The target was a Trm112 family protein from a Verrucomicrobiota bacterium: MEETLLELLCAPLSHAALRMASSTELRQINSRIQQRLIRNRDGSILDIELDGSLLCESEKTCYPIRDGLPVLVPGEAFDWPLTS

The starting binder was a nanobody: QVQLVESGGGLVQAGGSLRLSCAASGITLYYSVNGWYRQAPGKERELVAGILPGSDDTYYADSVKGRFTISRDNAKNTVYLQMNSLKPEDTAVYYCAALRFYRGETYYWGQGTQVTVSS

Backbone model:
Amino acid sequence: MEETLLELLCAPLSHAALRMASSTELRQINSRIQQRLIRNRDGSILDIELDGSLLCESEKTCYPIRDGLPVLVPGEAFDWPLTS
Amino acid sequence: QVQLVESGGGLVQAGGSLRLSCAASGITLYYSVNGWYRQAPGKERELVAGILPGSDDTYYADSVKGRFTISRDNAKNTVYLQMNSLKPEDTAVYYCAALRFYRGETYYWGQGTQVTVSS
């Protein structure tokens, strides 16, 4: 099966597939960021809205896109959707 | 306006080499996933090489590993495909592509450049 450019991106530790968060999902993520409700795996509270996000369905996590750059770093991941 | 312009294709004998270039305008390639696809007559378009944003990590299809090298010159905003040890089965139209992650995802494509490898 052919690969695509998007398929070259994978979760950094699990190597699981990623997809783009939809515009609706991104608005929900950014709303929670504005409310200081998102903590990344490094323990930091996100307080700056994202340009986009790459969602890993199998991990139930997102990785931020900042200034157009995908940040595929394990500590930058955050849980999504929120369970609370 | 984003534009990708390929060059460097042509006719070459088996065992020879070609270097493809893809010059970009309107997009910063360092922040995108860049790659080369190829499509031979009667076949599906396939990704043969890719280079990741930021890290410059690379991907190669099994059919070209060890023979093709993708690289990116950020100062020239250009992606290259060095093709060595060419075989007749490498004959195809080669397309430069970029996947940009600014306010969503957008694919950009060049018009393609013909590579023909004669035996």

The site was largely hydrophobic. The target's N-terminal helix presented Leu5, Leu6 and Leu8, with Leu9, Met20, Ile65, Leu69 and Pro70 extending the surface and acidic residues around it. Numbering is sequential along each chain, with no antibody scheme. All structures and effects were computed, not measured by experiment.

Given L99W in CDR3, the model expected weaker binding than for the starting design. The binder's Leu99 had packed on target Leu5 and Leu6, whereas the tryptophan mutant found no reliable pose. The indole was probably too bulky there.

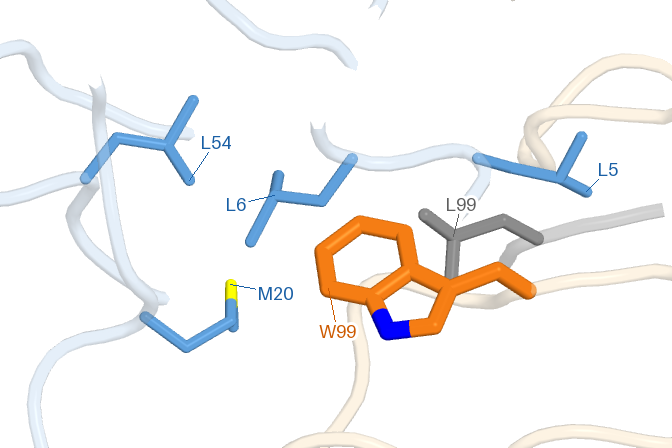
L99W beside target Leu5, Leu6, Met20 and Leu54, with the old side chain gray, the new one orange and target residues blue. The close-ups each come from a single predicted structure, whose polar contacts are dashed; only those that persist from model to model count as bonds in the text.

For G50I in CDR2, the prediction was much weaker binding. Gly50 had only grazed target Leu8, and with isoleucine the complex could not be placed with confidence. What looked like a gap to fill may have been clearance the helix needed.

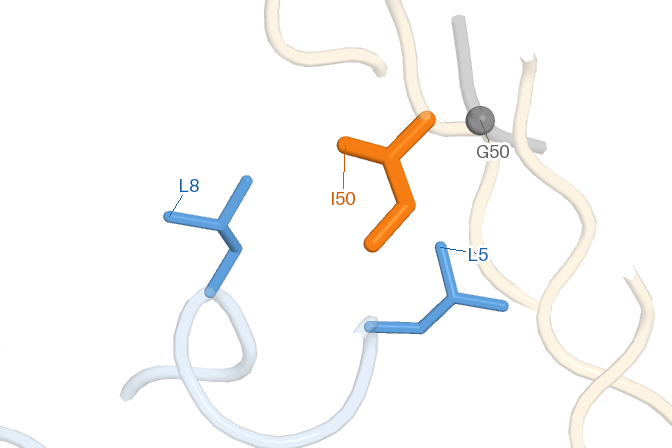
G50I with target Leu5 and Leu8.

V33W in CDR1 was expected to weaken the complex greatly. Val33 had rested against target Leu5 and Leu9, and no dependable pose survived its replacement. Presumably the valine fitted where a double ring could not.

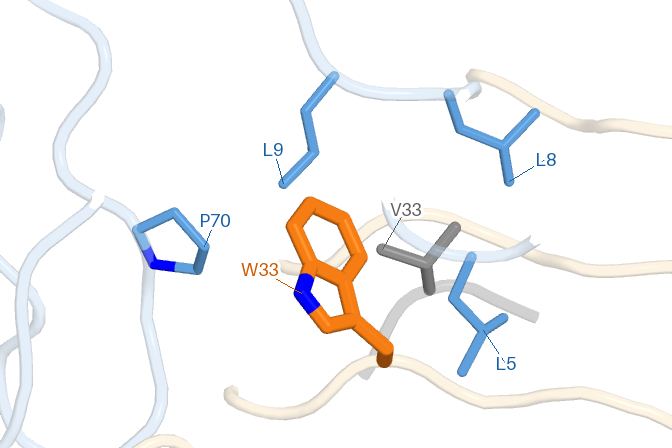
V33W with target Leu5, Leu8, Leu9 and Pro70.

With L99I, the model expected essentially unaltered binding. Isoleucine kept the leucine's contacts with target Leu5 and Leu6, as suits an equally large hydrophobe, though the binder's Tyr107 stopped packing on Leu5. Leucine stayed.

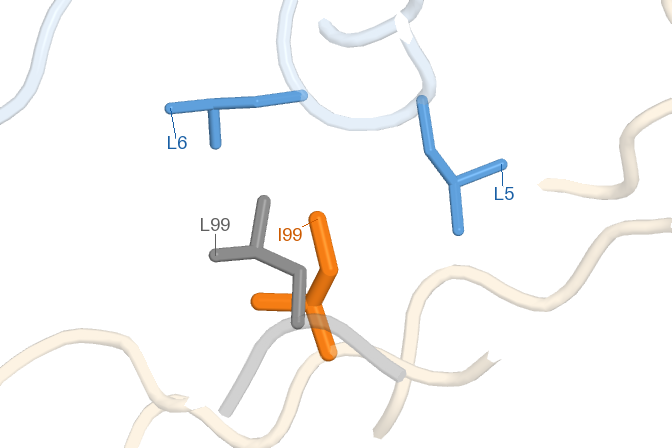
L99I with target Leu5 and Leu6.

The prediction for L99F was little change. The ring retained target Leu5 and Leu6 and reached Met20, but elsewhere the binder's Val33 lost Leu9 and its Phe101 traded Leu6 for Leu54. Gains and losses apparently cancelled, and the mutation was not kept.

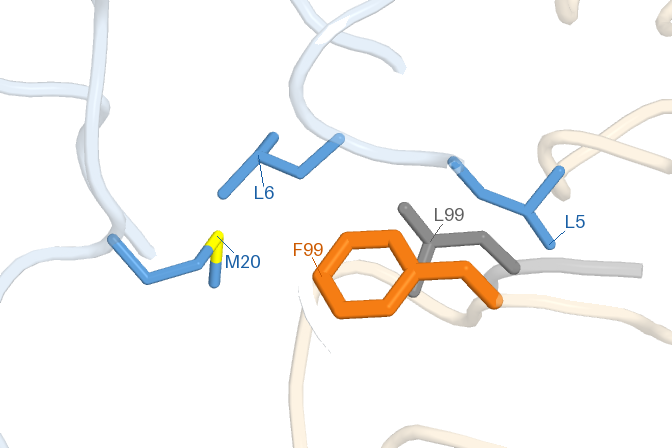
L99F with target Leu5, Leu6 and Met20.

G35L in CDR1 was expected to weaken the complex severely. Gly35 had lain just within reach of target Leu5, and the mutant had no convincing pose. The added leucine probably competed for the space Leu5 occupied.

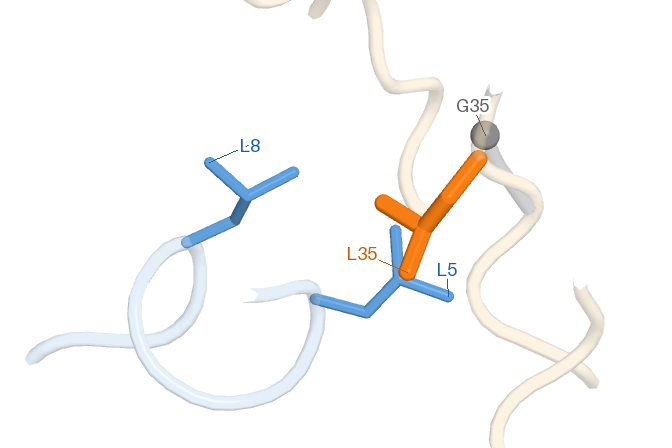
G35L laid onto the earlier design's pose, with target Leu5 and Leu8.

Given F101L in CDR3, the model expected improved binding, and this became the best design so far. Phe101 had touched target Leu6, Leu9, Met20, Ile65 and Pro70; leucine kept only Met20 and Pro70, while the binder's Tyr102 gained packing on target Asp51. Perhaps the smaller side chain let the loop settle more comfortably.

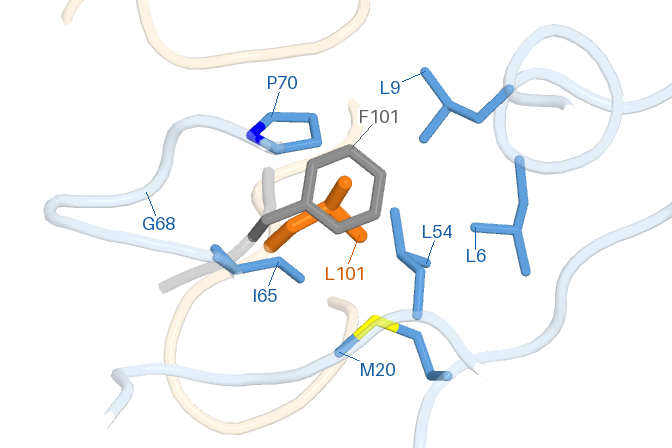
F101L with target Leu6, Leu9, Met20, Leu54, Ile65, Gly68 and Pro70.

For P53L with L99F, the predicted result was far weaker binding. The binder's Pro53 had packed on target Pro70, and Leu99 on Leu5 and Leu6, but the double mutant could not be docked reliably. L99F had been tolerated in the starting design, which cast suspicion on losing the CDR2 proline without proving it responsible.

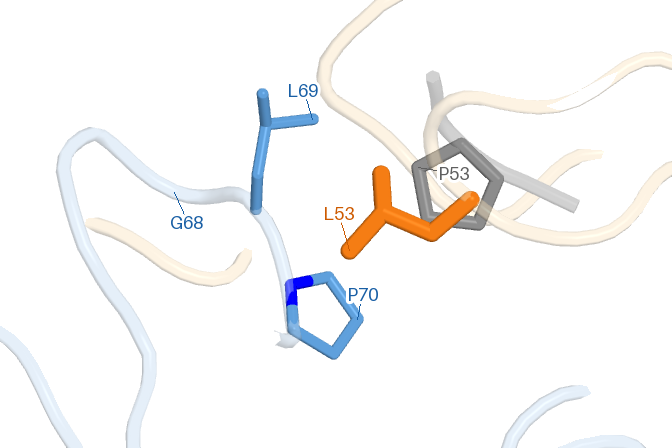
P53L laid onto the earlier design's pose, with target Gly68, Leu69 and Pro70.

G54V in CDR2 was expected to leave the complex about as stable as before. Valine packed on target Leu69, which glycine had merely brushed, and the binder's Tyr102 picked up target Gly68. The extra contact brought no evident benefit, so glycine remained.

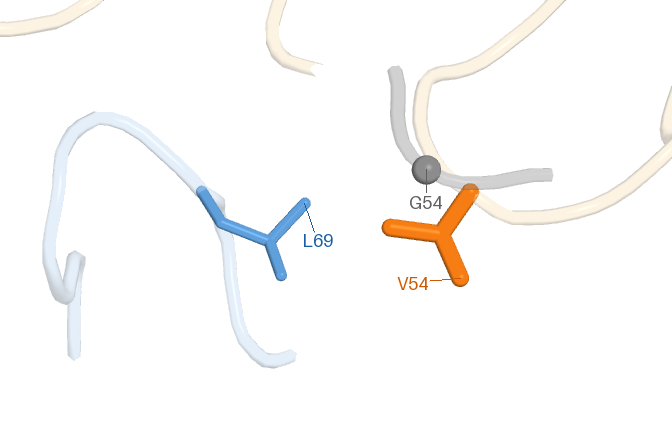
G54V with target Leu69.

Given G35S and P53M together, the model expected greatly diminished binding. No trustworthy pose replaced the one in which Gly35 lay near target Leu5 and Pro53 met Pro70. Crowding at the glycine or loss of the proline's rigidity could each have been responsible.

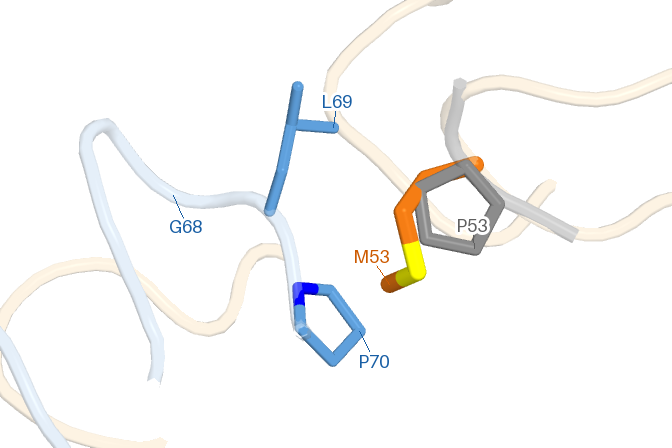
P53M with target Gly68, Leu69 and Pro70.

The prediction for G35N was a large loss of binding. Once more, replacing the glycine beside target Leu5 left the pose uncertain. Since polar asparagine fared like nonpolar leucine, lack of room seemed the likelier explanation.

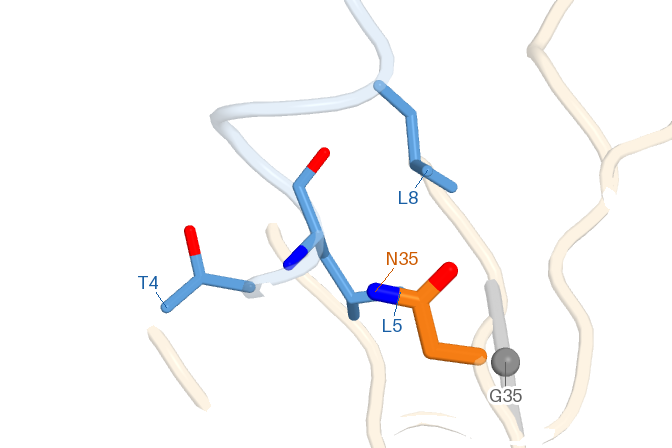
G35N laid onto the earlier design's pose, with target Thr4, Leu5 and Leu8.

G104S in CDR3 was expected to strengthen the complex, and it joined F101L in the best design so far. Serine, like glycine, only skimmed target Met20, and the binder's Leu101 lost target Pro70. The contacts did not explain the gain, though serine may have restrained the loop.

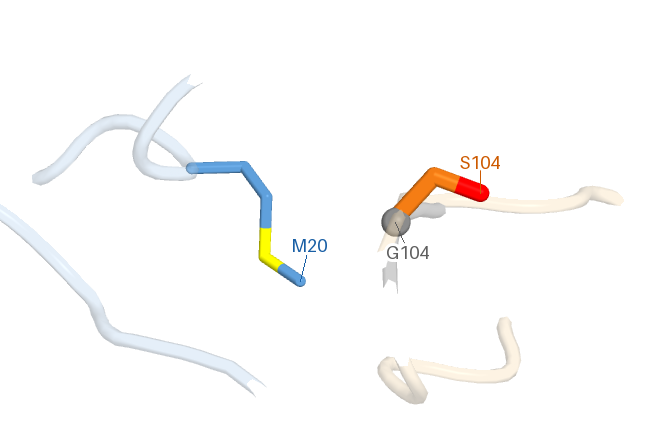
G104S with target Met20.

With P53I and L101F, the model expected much poorer binding. Isoleucine added target Leu69 to the proline's contact with Pro70, and phenylalanine spread from Met20 back onto Leu6, Leu9, Ile65 and Pro70, while the binder's Leu52 lost Leu9. The pair undid an earlier gain and also removed the proline, so the cost could not be apportioned.

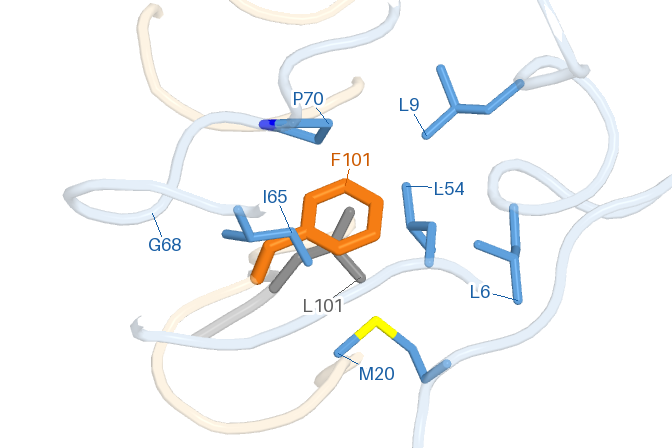
L101F with target Leu6, Leu9, Met20, Leu54, Ile65, Gly68 and Pro70.

For V33Y with L101E, the prediction was sharply reduced binding. Val33 had packed on target Leu5 and Leu9, and Leu101 on Met20; the mutant had no credible pose. Either a large ring in the valine's place or a carboxylate on a hydrophobic patch might have sufficed.

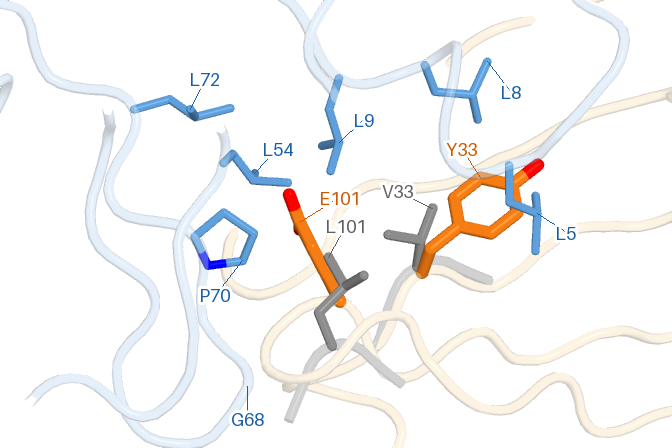
V33Y and L101E laid onto the earlier design's pose, with target Leu5, Leu8, Leu9, Leu54, Gly68, Pro70 and Leu72.

Y107T in CDR3 was expected to make little difference to the complex. Tyr107 had packed on target Leu5 and hydrogen-bonded to the Leu6 backbone, while threonine made no lasting contact. New contacts from framework Tyr37 and Arg45 to target Glu2, and from Tyr37 to the Glu3 backbone, may have compensated. Tyrosine was retained.

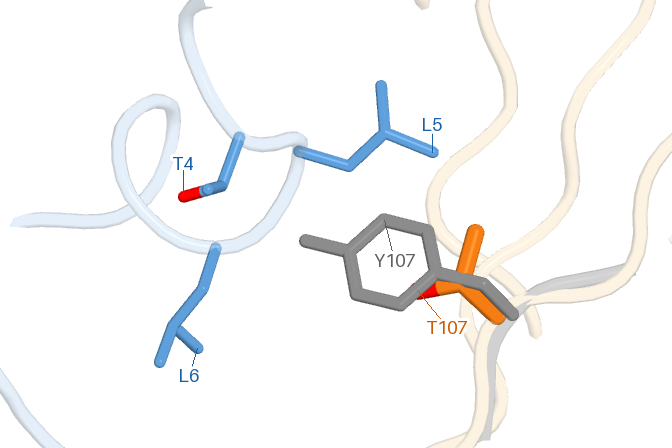
Y107T with target Thr4, Leu5 and Leu6.

Given Y102D in CDR3, the model expected far weaker binding. Tyr102 had packed on target Asp51, but aspartate only grazed Met20, and the binder's Arg103 lost its backbone hydrogen bond to Asp51. Losing the ring and bringing like charges together probably both hurt, despite new packing by CDR1 and Leu101.

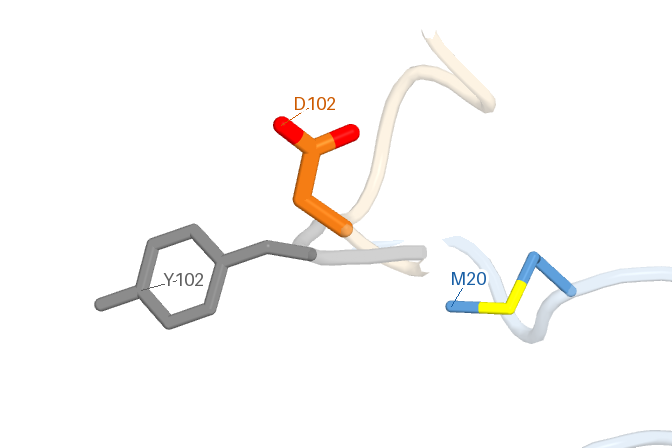
Y102D with target Met20, the old binder laid onto the new pose.

The prediction for Y102L was reduced binding, a plain loss but smaller than with aspartate. Leucine still packed on target Asp51, so the contacts alone did not account for it. A flat ring with a polar tip may suit this acidic edge better than an aliphatic group.

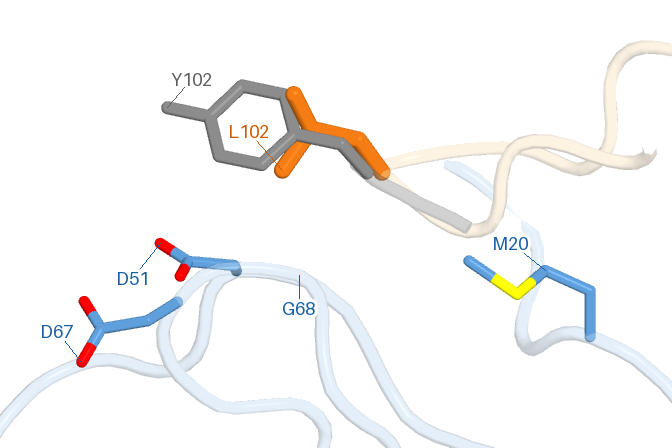
Y102L with target Met20, Asp51, Asp67 and Gly68.

G54N was expected to leave the complex essentially unchanged, and it was not kept. Like valine, asparagine turned the glycine's glancing touch on target Leu69 into packing. The position seemed tolerant of modest side chains, polar or not.

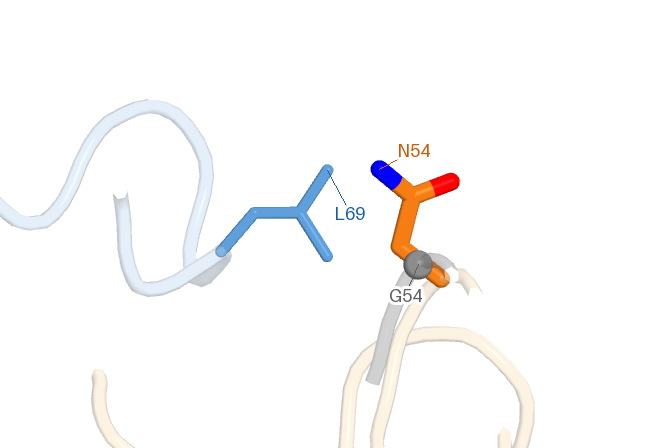
G54N with target Leu69.

Given Y31R and Y59H together, the model expected improved binding, and both were carried forward. In CDR1, Tyr31 had packed on target Leu69; arginine kept that contact and added packing, a salt bridge and a backbone hydrogen bond with Asp67. In CDR2, histidine packed on target Leu8 as tyrosine had. Framework Tyr37 gained a hydrogen bond to the target's Glu3 backbone, and Leu47 lost Leu5. The charge pair was an appealing explanation, but neither mutation was tested alone.

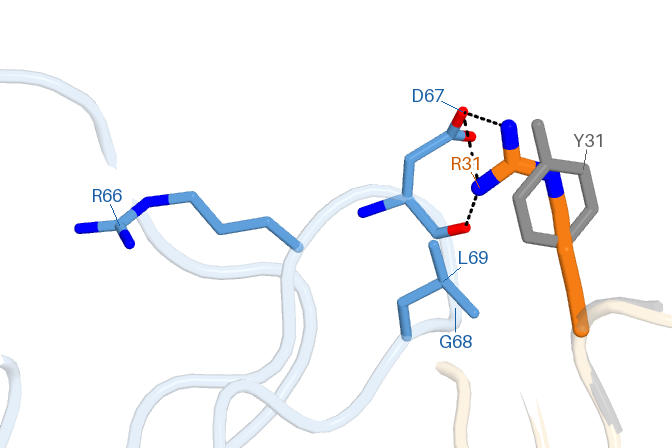
Y31R with target Arg66, Asp67, Gly68 and Leu69.

That mutant was the best overall, carrying Y31R, Y59H, F101L and G104S, with a confidently modelled interface and far better predicted binding than the start: QVQLVESGGGLVQAGGSLRLSCAASGITLYRSVNGWYRQAPGKERELVAGILPGSDDTHYADSVKGRFTISRDNAKNTVYLQMNSLKPEDTAVYYCAALRLYRSETYYWGQGTQVTVSS

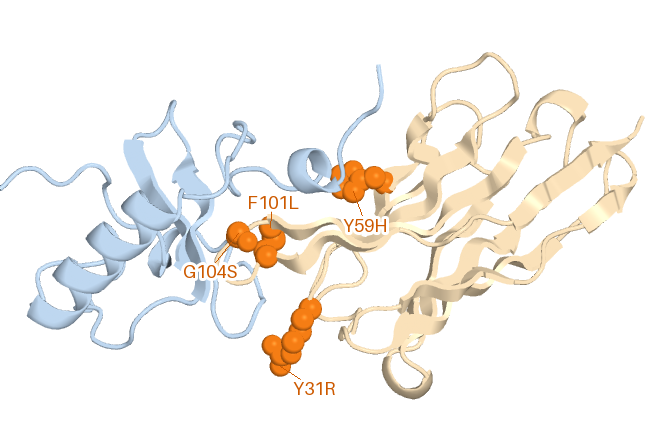
The final complex, with the target pale blue, the binder pale orange and side chains that differ from the start as orange spheres.

For this target, the predictions favored a close hydrophobic fit around Leu5, Leu6, Leu8 and Leu9, supplied by the binder's Val33, Tyr37, Leu47, Leu52 and Leu99. They favored glycine at binder positions 35 and 50, leucine over phenylalanine at 101 against target Met20, and serine at 104. Position 99 accepted isoleucine or phenylalanine, and positions 54 and 107 tolerated the substitutions tried.

At the acidic margins, the favored design placed the binder's Arg31 against target Asp67, framework Arg45 against Glu2, and Tyr102 and the Arg103 backbone against Asp51, while His59 met Leu8. The predictions argued against large rings at binder position 33, tryptophan at 99, filling the space at 35 or 50, and replacing Tyr102, especially with an acid. Pro53 looked worth keeping against target Pro70, although it was only ever changed alongside another residue. Throughout, extra contact was a poor guide to predicted binding; fit and complementary chemistry seemed to matter more.